The target is a bacterial ACT domain-containing protein.

Target sequence: MSKEYLVVTAVGPDKVSTVEIIADVATGHQANIEESRMARLGGEFAVIMMLSIPDEKLQPLSEALQFLQEKGLTITAKRTDLSRADEFRGYIPYEIKVLGADHEGIVYKVSRYLAAEGINVEEMETRVTPAPNTGTPLFSMWAMVQAPPKRTLSQLRRKLADLGETIDVDIEVKLPQS

Starting minibinder sequence: NLEEFLKEIRKKLNDLLDYLDEEAKKAKESGDEEKAERLEEEIERVKRRIAEVSMEIIEIMLERDN

Co-folded model of the target and the binder:
């Protein structure tokens, strides 16, 4: 029969069994975990995953996810199709790294530039850690992005370097290694 | 143990759901509307049992953390 695709997020306290319970709910309803990303932040657990599941089994899965929400996990589930999977066909992947003293608005300003250029953010991680010796909060960002093919690496490097000077951070752009 | 037993029940209910869904599809393709309706009623009952068993399993697993 036809398969449905579901994007599920879960947030809750980081307990030993949390990942096991979520994985059991998916697998126990004959769903396949096609892709997932998980992080632990500030003592909370968060996961986003894409599941494929036979249509006839979607309702029991959805009820189990709702029950997890009643038990204190924050759960979202959204049906999706694959029509948007080709949205970025022909785009070129780049890796962006940002480093500098932490201050308000770095993520926003970088993201605003990327959006203005039609550059899709595939994945992004940010951290603020104390600098060695001084303890000054240091901001770091890593992002995997997909840029329209009309944007060359040298153009992106130049524009992002200009942005970095404006917002007092160092920005590196490179092609990801295959 | 009870957790393992319930997981086996869930697996068997999923197998039954697969069978009933295939039979309902066949009945619809053959135009047997009465059989298709009866099978859909069975399908809904099995879906409810799967959900109930899943909720029991979740409770047992959550209690292991307390």
């Amino acid at each position: 029969m036809s398969k449905e695709y579901l994007v599920v997020t879960a947030v809750g306290p980081d307990k030993v069994s949390t990942v096991e319970i979520i994985a059991d709910v998916a697998t126990g309803h004959q769903a396949n975990i096609e892709e997932s990303r998980m992080a632990r932040l500030g003592g909370e657990f968060a996961v986003i995953m894409m599941l494929s599941i036979p249509d006839e089994k979607l309702q029991p899965l959805s009820e189990a996810l709702q029950f997890l929400q009643e038990k204190g996990l924050t759960i979202t589930a959204k049906r999706t199709d694959l029509s948007r999977a080709d949205e970025f066909r022909g785009y070129i992947p780049y890796e962006i790294k940002v480093l500098g003293a932490d201050h308000e608005g770095i993520v926003y300003k970088v993201s605003r530039y990327l959006a203005a250029e039609g550059i899709n953010v595939e994945e992004m991680e940010t951290r603020v850690t104390p600098a060695p010796n001084t303890g000054t909060p240091l901001f770091s960002m890593w992002a995997m992005v997909q840029a329209p093919p009309k944007r060359t690496l040298s153009q992106l490097r130049r524009k992002l370097a200009d942005l970095g000077e404006t917002i007092d951070v160092d920005i590196e752009v490179k092609l990801p290694q295959s | 143990n009870l957790e393992e037993f319930l997981k086996e029940i869930r697996k068997k209910l999923n197998d039954l759901l697969d069978y009933l869904d295939e039979e309902a599809k066949k009945a619809k393709e053959s135009g047997d509307e009465e059989k298709a309706e009866r099978l859909e009623e069975e399908i809904e009952r099995v879906k409810r049992r799967i959900a109930e068993v899943s909720m029991e399993i979740i409770e047992i697993m959550l209690e292991r953390d307390n």

All structures and binding effects described here were predicted by computer, not measured in a laboratory.

Carrying Asp21Asn + Leu62Ser, the binder was predicted to fall far short of the parent sequence, at this point the starting design. Its Asp21 had sat against the like-charged target Glu56, while its Leu62 had rested on target Ile21 and Lys71. The variant could not be placed on the target with confidence. Trading a greasy leucine for a small polar serine was a plausible cause, though the two substitutions were not separated.

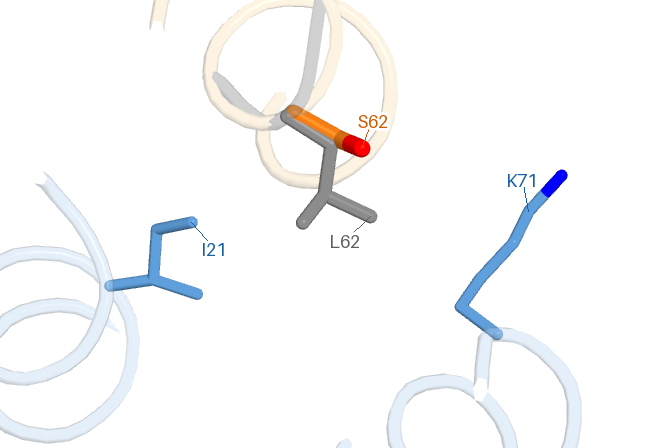
Leu62Ser laid onto the parent's pose near target Ile21 and Lys71, with the old side chain gray, the new one orange and target residues blue. Here and below, any dashes link polar atoms that lie close in one sampled model; the description keeps to bonds found in a majority of the models.

With Ile58Val, predicted binding stayed about where it was. Ile58, on the binder's second helix, had nestled against a hydrophobic patch formed by target Val25, Phe67 and Leu68. Valine kept the last two contacts and reached target Ile21 in place of Val25, so a slightly smaller branched hydrocarbon seemed to serve as well. The parent sequence kept its isoleucine.

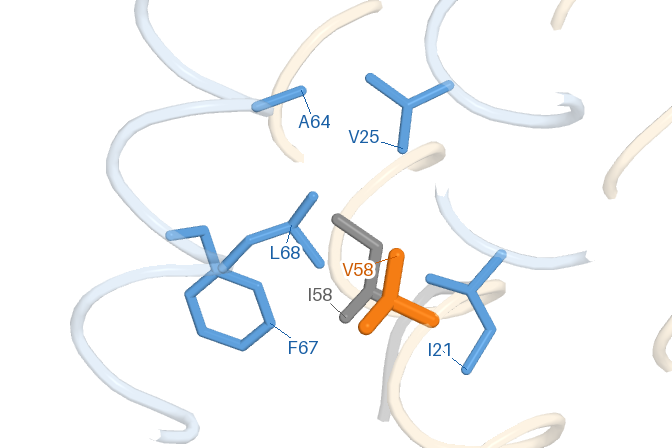
Ile58Val with target Ile21, Val25, Ala64, Phe67 and Leu68.

The Lys25Tyr variant was expected to have roughly the affinity of the parent sequence, and was not carried forward. Lys25, on the binder's first helix, had only grazed target Met1, and tyrosine found no lasting partner. There was apparently little to win or lose at this edge.

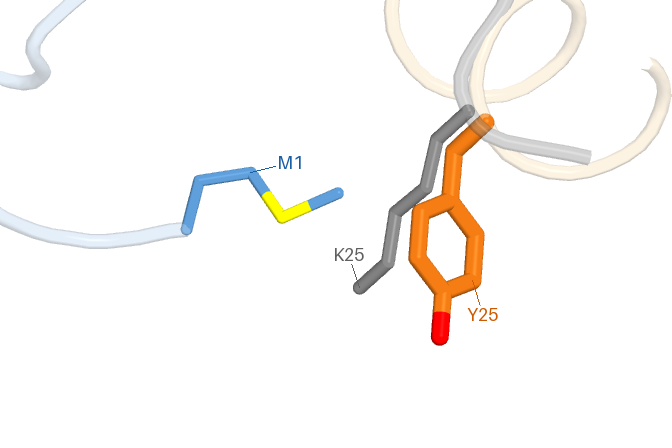
Lys25Tyr near target Met1.

Under Ile57Glu + Met61Leu, modelled affinity dropped sharply. The binder's Met61 had lain across target Glu20, Ile21 and Asp24, and its Ile57 had just brushed Asp24. No reliable complex emerged for the variant. The new glutamate may have been repelled by that aspartate, or branched leucine may have fitted less well than flexible methionine.

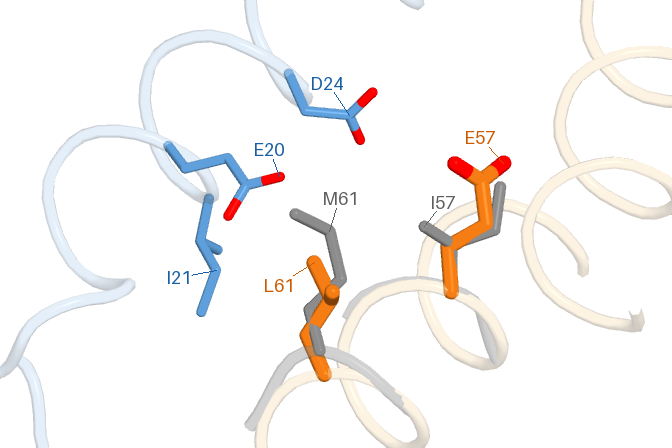
Ile57Glu + Met61Leu laid onto the parent's pose beside target Glu20, Ile21 and Asp24.

With Ile58Glu in place, the binder greatly underperformed the parent sequence in predicted binding. The substitution put a carboxylate where isoleucine had met target Val25, Phe67 and Leu68, and left the binding position uncertain. Burying a charge among nonpolar side chains costs it its surrounding water, which probably explained the loss.

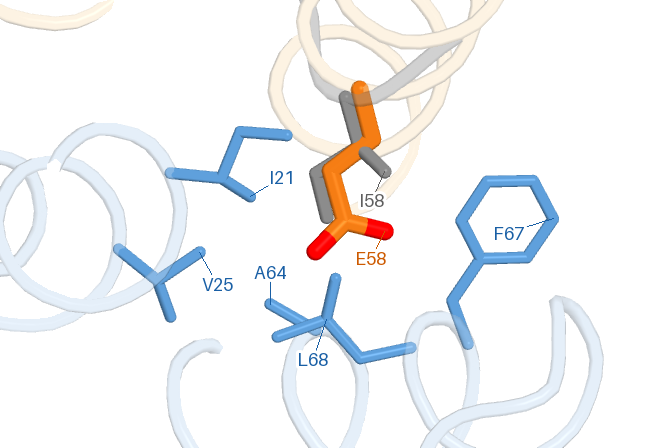
Ile58Glu laid onto the parent's pose among target Ile21, Val25, Ala64, Phe67 and Leu68.

What followed from Arg10Lys + Glu59Lys was a steep fall in computed binding. The binder's Arg10 had formed a salt bridge with target Asp24 and leaned on Gly28, while its Glu59 had touched target Phe67 and paired with Lys71. The variant had no dependable pose. Lysine at 10 kept the charge but lacked arginine's broad hydrogen-bonding tip, and lysine at 59 would have faced another positive charge. Either could have contributed.

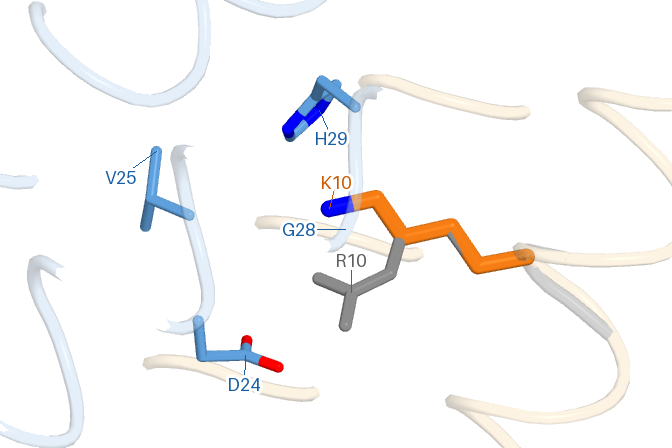
Arg10Lys laid onto the parent's pose near target Asp24, Val25, Gly28 and His29.

The Glu44Tyr variant was predicted to hold about the same affinity, leaving the parent sequence in place. The binder's Glu44 had hardly reached target Gln59, and tyrosine made no consistent contact. The position seemed too peripheral for an aromatic ring to help.

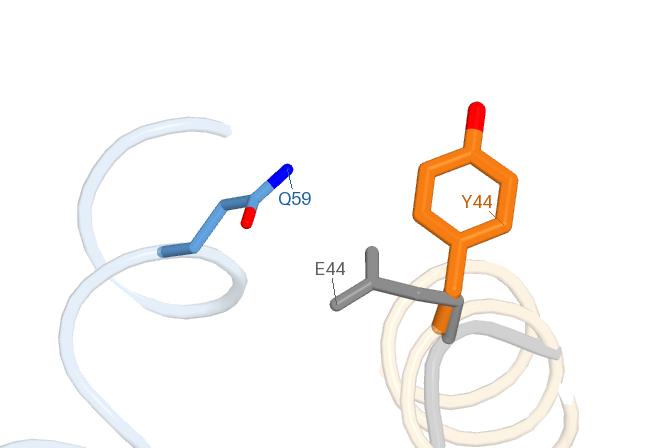
Glu44Tyr near target Gln59.

Under Ile58Asn + Glu59Arg, expected affinity moved far downward. The binder gave up both the isoleucine that covered the target's hydrophobic patch and the glutamate that paired with target Lys71, and no convincing pose remained. A polar amide on the patch and a positive charge beside a lysine were both likely mismatches, but their shares of the loss were unknown.

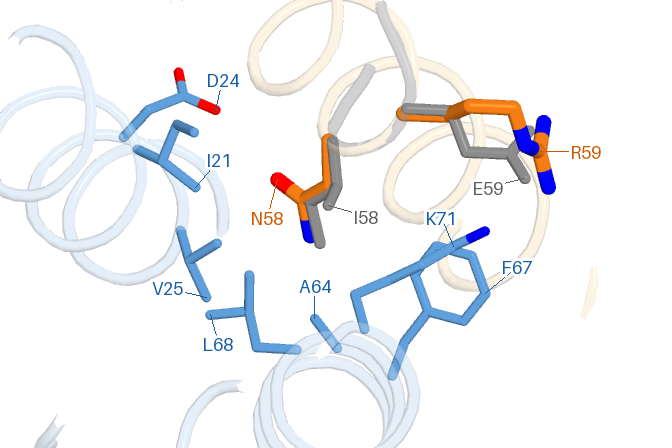
Ile58Asn + Glu59Arg laid onto the parent's pose with target Ile21, Asp24, Val25, Ala64, Phe67, Leu68 and Lys71.

Carrying Asp21Val + Met55Phe, the binder was predicted to outperform the parent sequence. Valine at binder position 21 still touched target Glu56, but without aspartate's opposing negative charge. At binder position 55, methionine had contacted target Phe67, and phenylalanine reached Glu63 as well. Relief of repulsion and broader packing were both reasonable explanations, and the pair became part of the parent sequence.

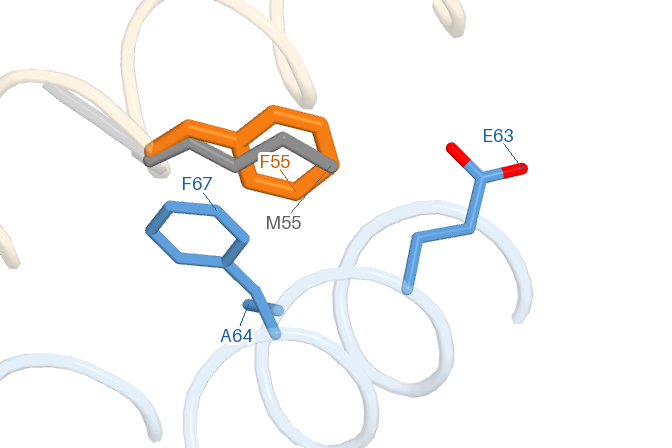
Met55Phe with target Glu63, Ala64 and Phe67.

With Leu62Ile, modelled binding was essentially unchanged. Leucine had touched both Ile21 and Lys71 of the target, whereas isoleucine kept only Lys71. The position evidently tolerated a differently shaped hydrophobic side chain, and the parent sequence retained leucine.

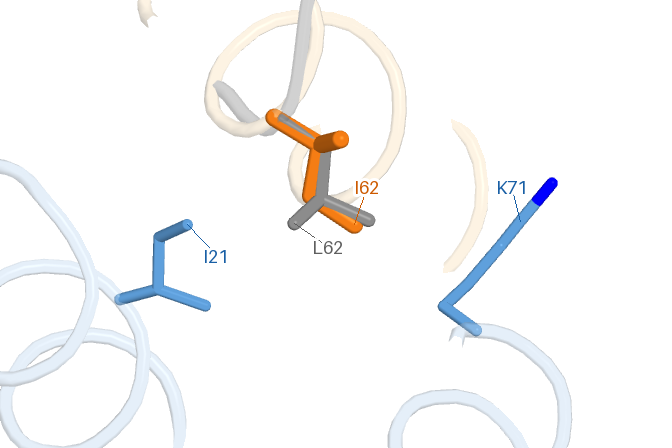
Leu62Ile with target Ile21 and Lys71.

The Glu59Asp variant kept about the same predicted affinity and was not adopted. The shorter aspartate packed less against target Lys71, but preserved the salt bridge to it and the contact with target Phe67. That suggested charge mattered more than reach here.

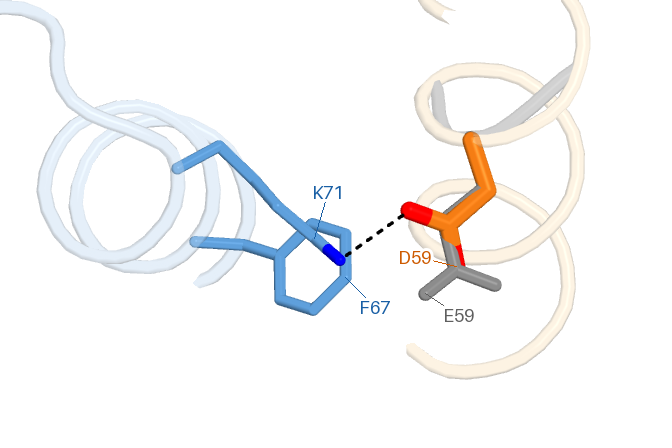
Glu59Asp with target Phe67 and Lys71.

Under Ile57Ala + Glu59Asp, computed affinity declined. The binder's Asp59 again paired with target Lys71, but its Ala57 lost isoleucine's faint contact with target Asp24, and its Asp65 no longer rested on target Lys15. Since Glu59Asp alone had been neutral, suspicion fell on Ile57Ala, by itself or in combination. So slight a contact hardly explained the result, and the isoleucine may instead have supported the binder's own helix packing.

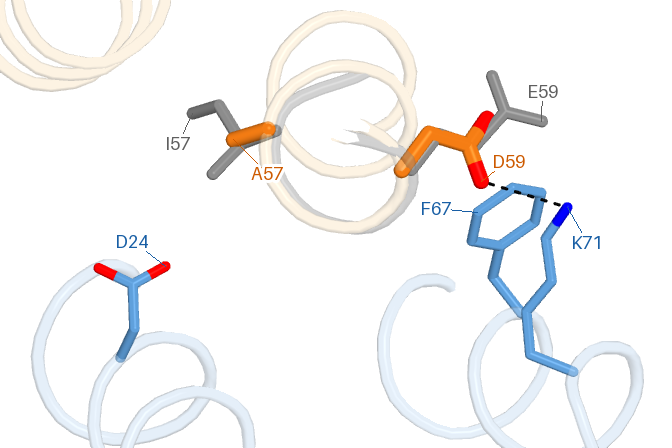
Ile57Ala + Glu59Asp with target Asp24, Phe67 and Lys71.

Bearing Phe55Asn, the binder roughly matched the parent sequence in predicted binding. Asparagine lost the contact with target Glu63 but still touched Phe67. An aromatic ring thus seemed dispensable here, hinting that Asp21Val had supplied much of the earlier gain, although it was never tried alone. Phe55 stayed in the parent sequence.

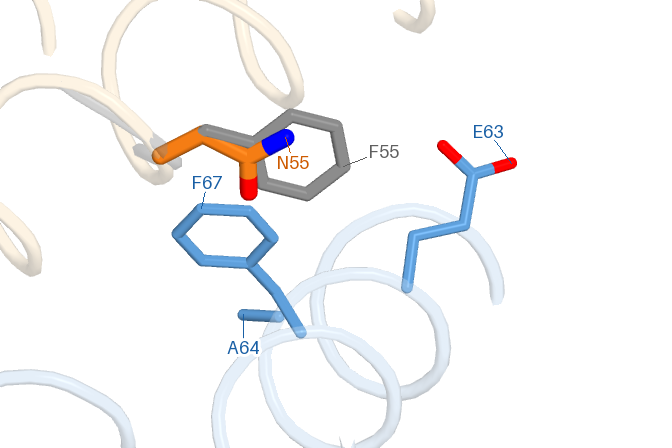
Phe55Asn with target Glu63, Ala64 and Phe67.

What came of Asp18Trp was weaker predicted binding. Asp18, on the binder's first helix, had formed a salt bridge with target Lys57 while sitting close to the like-charged Glu56. Tryptophan removed both interactions and lay against target Met1 and Lys57. The bulky ring may have been a poor replacement for a polar partner to the lysine.

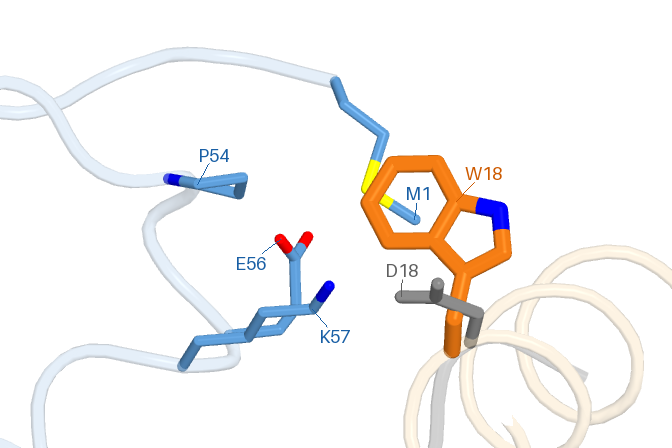
Asp18Trp with target Met1, Pro54, Glu56 and Lys57.

The Ile58Thr variant was expected to lose a great deal of affinity. In this parent sequence, Ile58 contacted target Val25, Ala64, Phe67 and Leu68, but with threonine the complex could not be modelled reliably. Threonine resembles the previously tolerated valine with one methyl exchanged for a hydroxyl, so polarity was the likely problem.

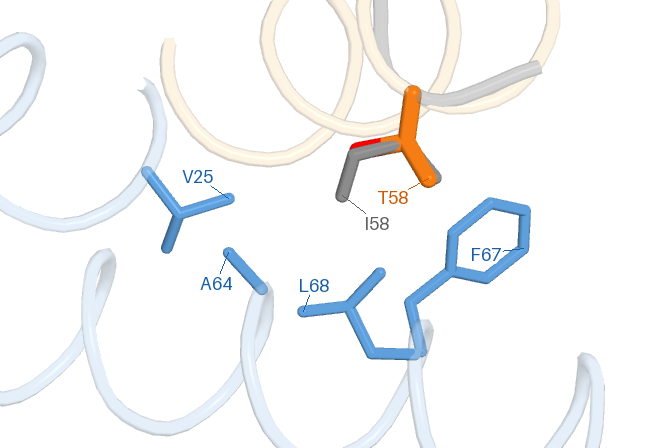
Ile58Thr laid onto the parent's pose among target Val25, Ala64, Phe67 and Leu68.

Under Ile58Ala, predicted affinity plunged. Alanine added no polar group, yet it too left the binder without a trustworthy pose. A lone methyl was presumably too small to cover the four target residues that isoleucine had reached, so the site appeared to need bulk as well as hydrophobicity.

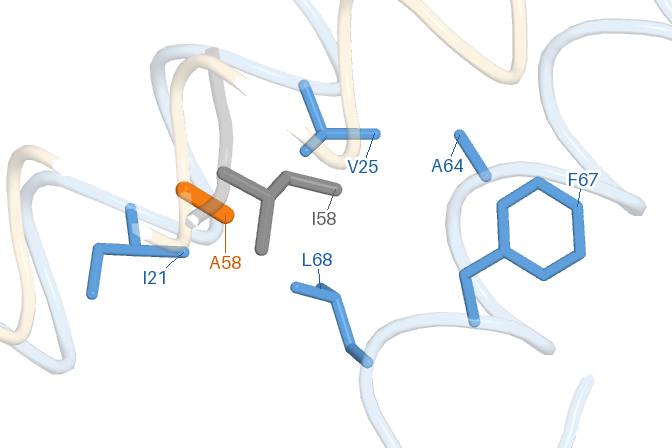
Ile58Ala with target Ile21, Val25, Ala64, Phe67 and Leu68.

Carrying Asp18Ser, the binder was predicted to bind better than the parent sequence. Serine exchanged the salt bridge to target Lys57 for a hydrogen bond and removed the negative charge near target Glu56. Nearby, binder Asn14 gained a backbone hydrogen bond with target Lys57 and binder Asp15 a hydrogen bond to target Gln30, while binder Ala51 lost touch with target Glu63. Tryptophan had also removed the charge, so serine's advantage probably lay in doing so while staying small and polar. The substitution was kept.

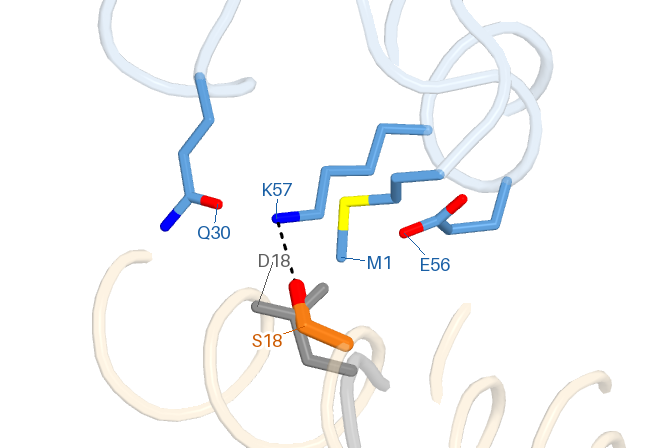
Asp18Ser with target Met1, Gln30, Glu56 and Lys57.

The best design overall combined Asp18Ser + Asp21Val + Met55Phe. It had a confidently modelled interface and was predicted to bind far better than the starting design.

Final sequence: NLEEFLKEIRKKLNDLLSYLVEEAKKAKESGDEEKAERLEEEIERVKRRIAEVSFEIIEIMLERDN

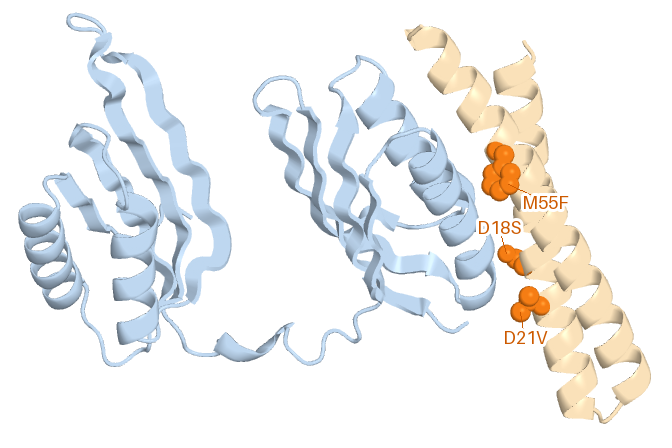
The whole final complex, with the target pale blue, the binder pale orange and side chains that differ from the start as orange spheres.

Above all, the predictions favored a branched hydrophobic side chain, isoleucine or valine, at binder position 58, facing the target patch around Val25, Phe67 and Leu68. Charged, polar or very small residues there all went with large losses. Around it, they supported leucine or isoleucine at 62, an acid at 59 opposite target Lys71, and keeping Ile57, Met61 and Arg10, although the losses at these positions all came from paired substitutions. Positive charge at 59 appeared only in variants that fared very badly. The binder's Lys7 and Arg64 formed salt bridges with target Asp24 and Glu20, respectively, and its Ser54 and Asp65 hydrogen-bonded to target His29 and Ser17, but none of these was varied.

Near target Glu56, the predictions favored neutral side chains over acids: valine at binder position 21, and at 18 a small serine able to hydrogen-bond to target Lys57, with bulky tryptophan best avoided. Binder position 55 was forgiving, and tyrosines at the outlying positions 25 and 44 offered no predicted benefit.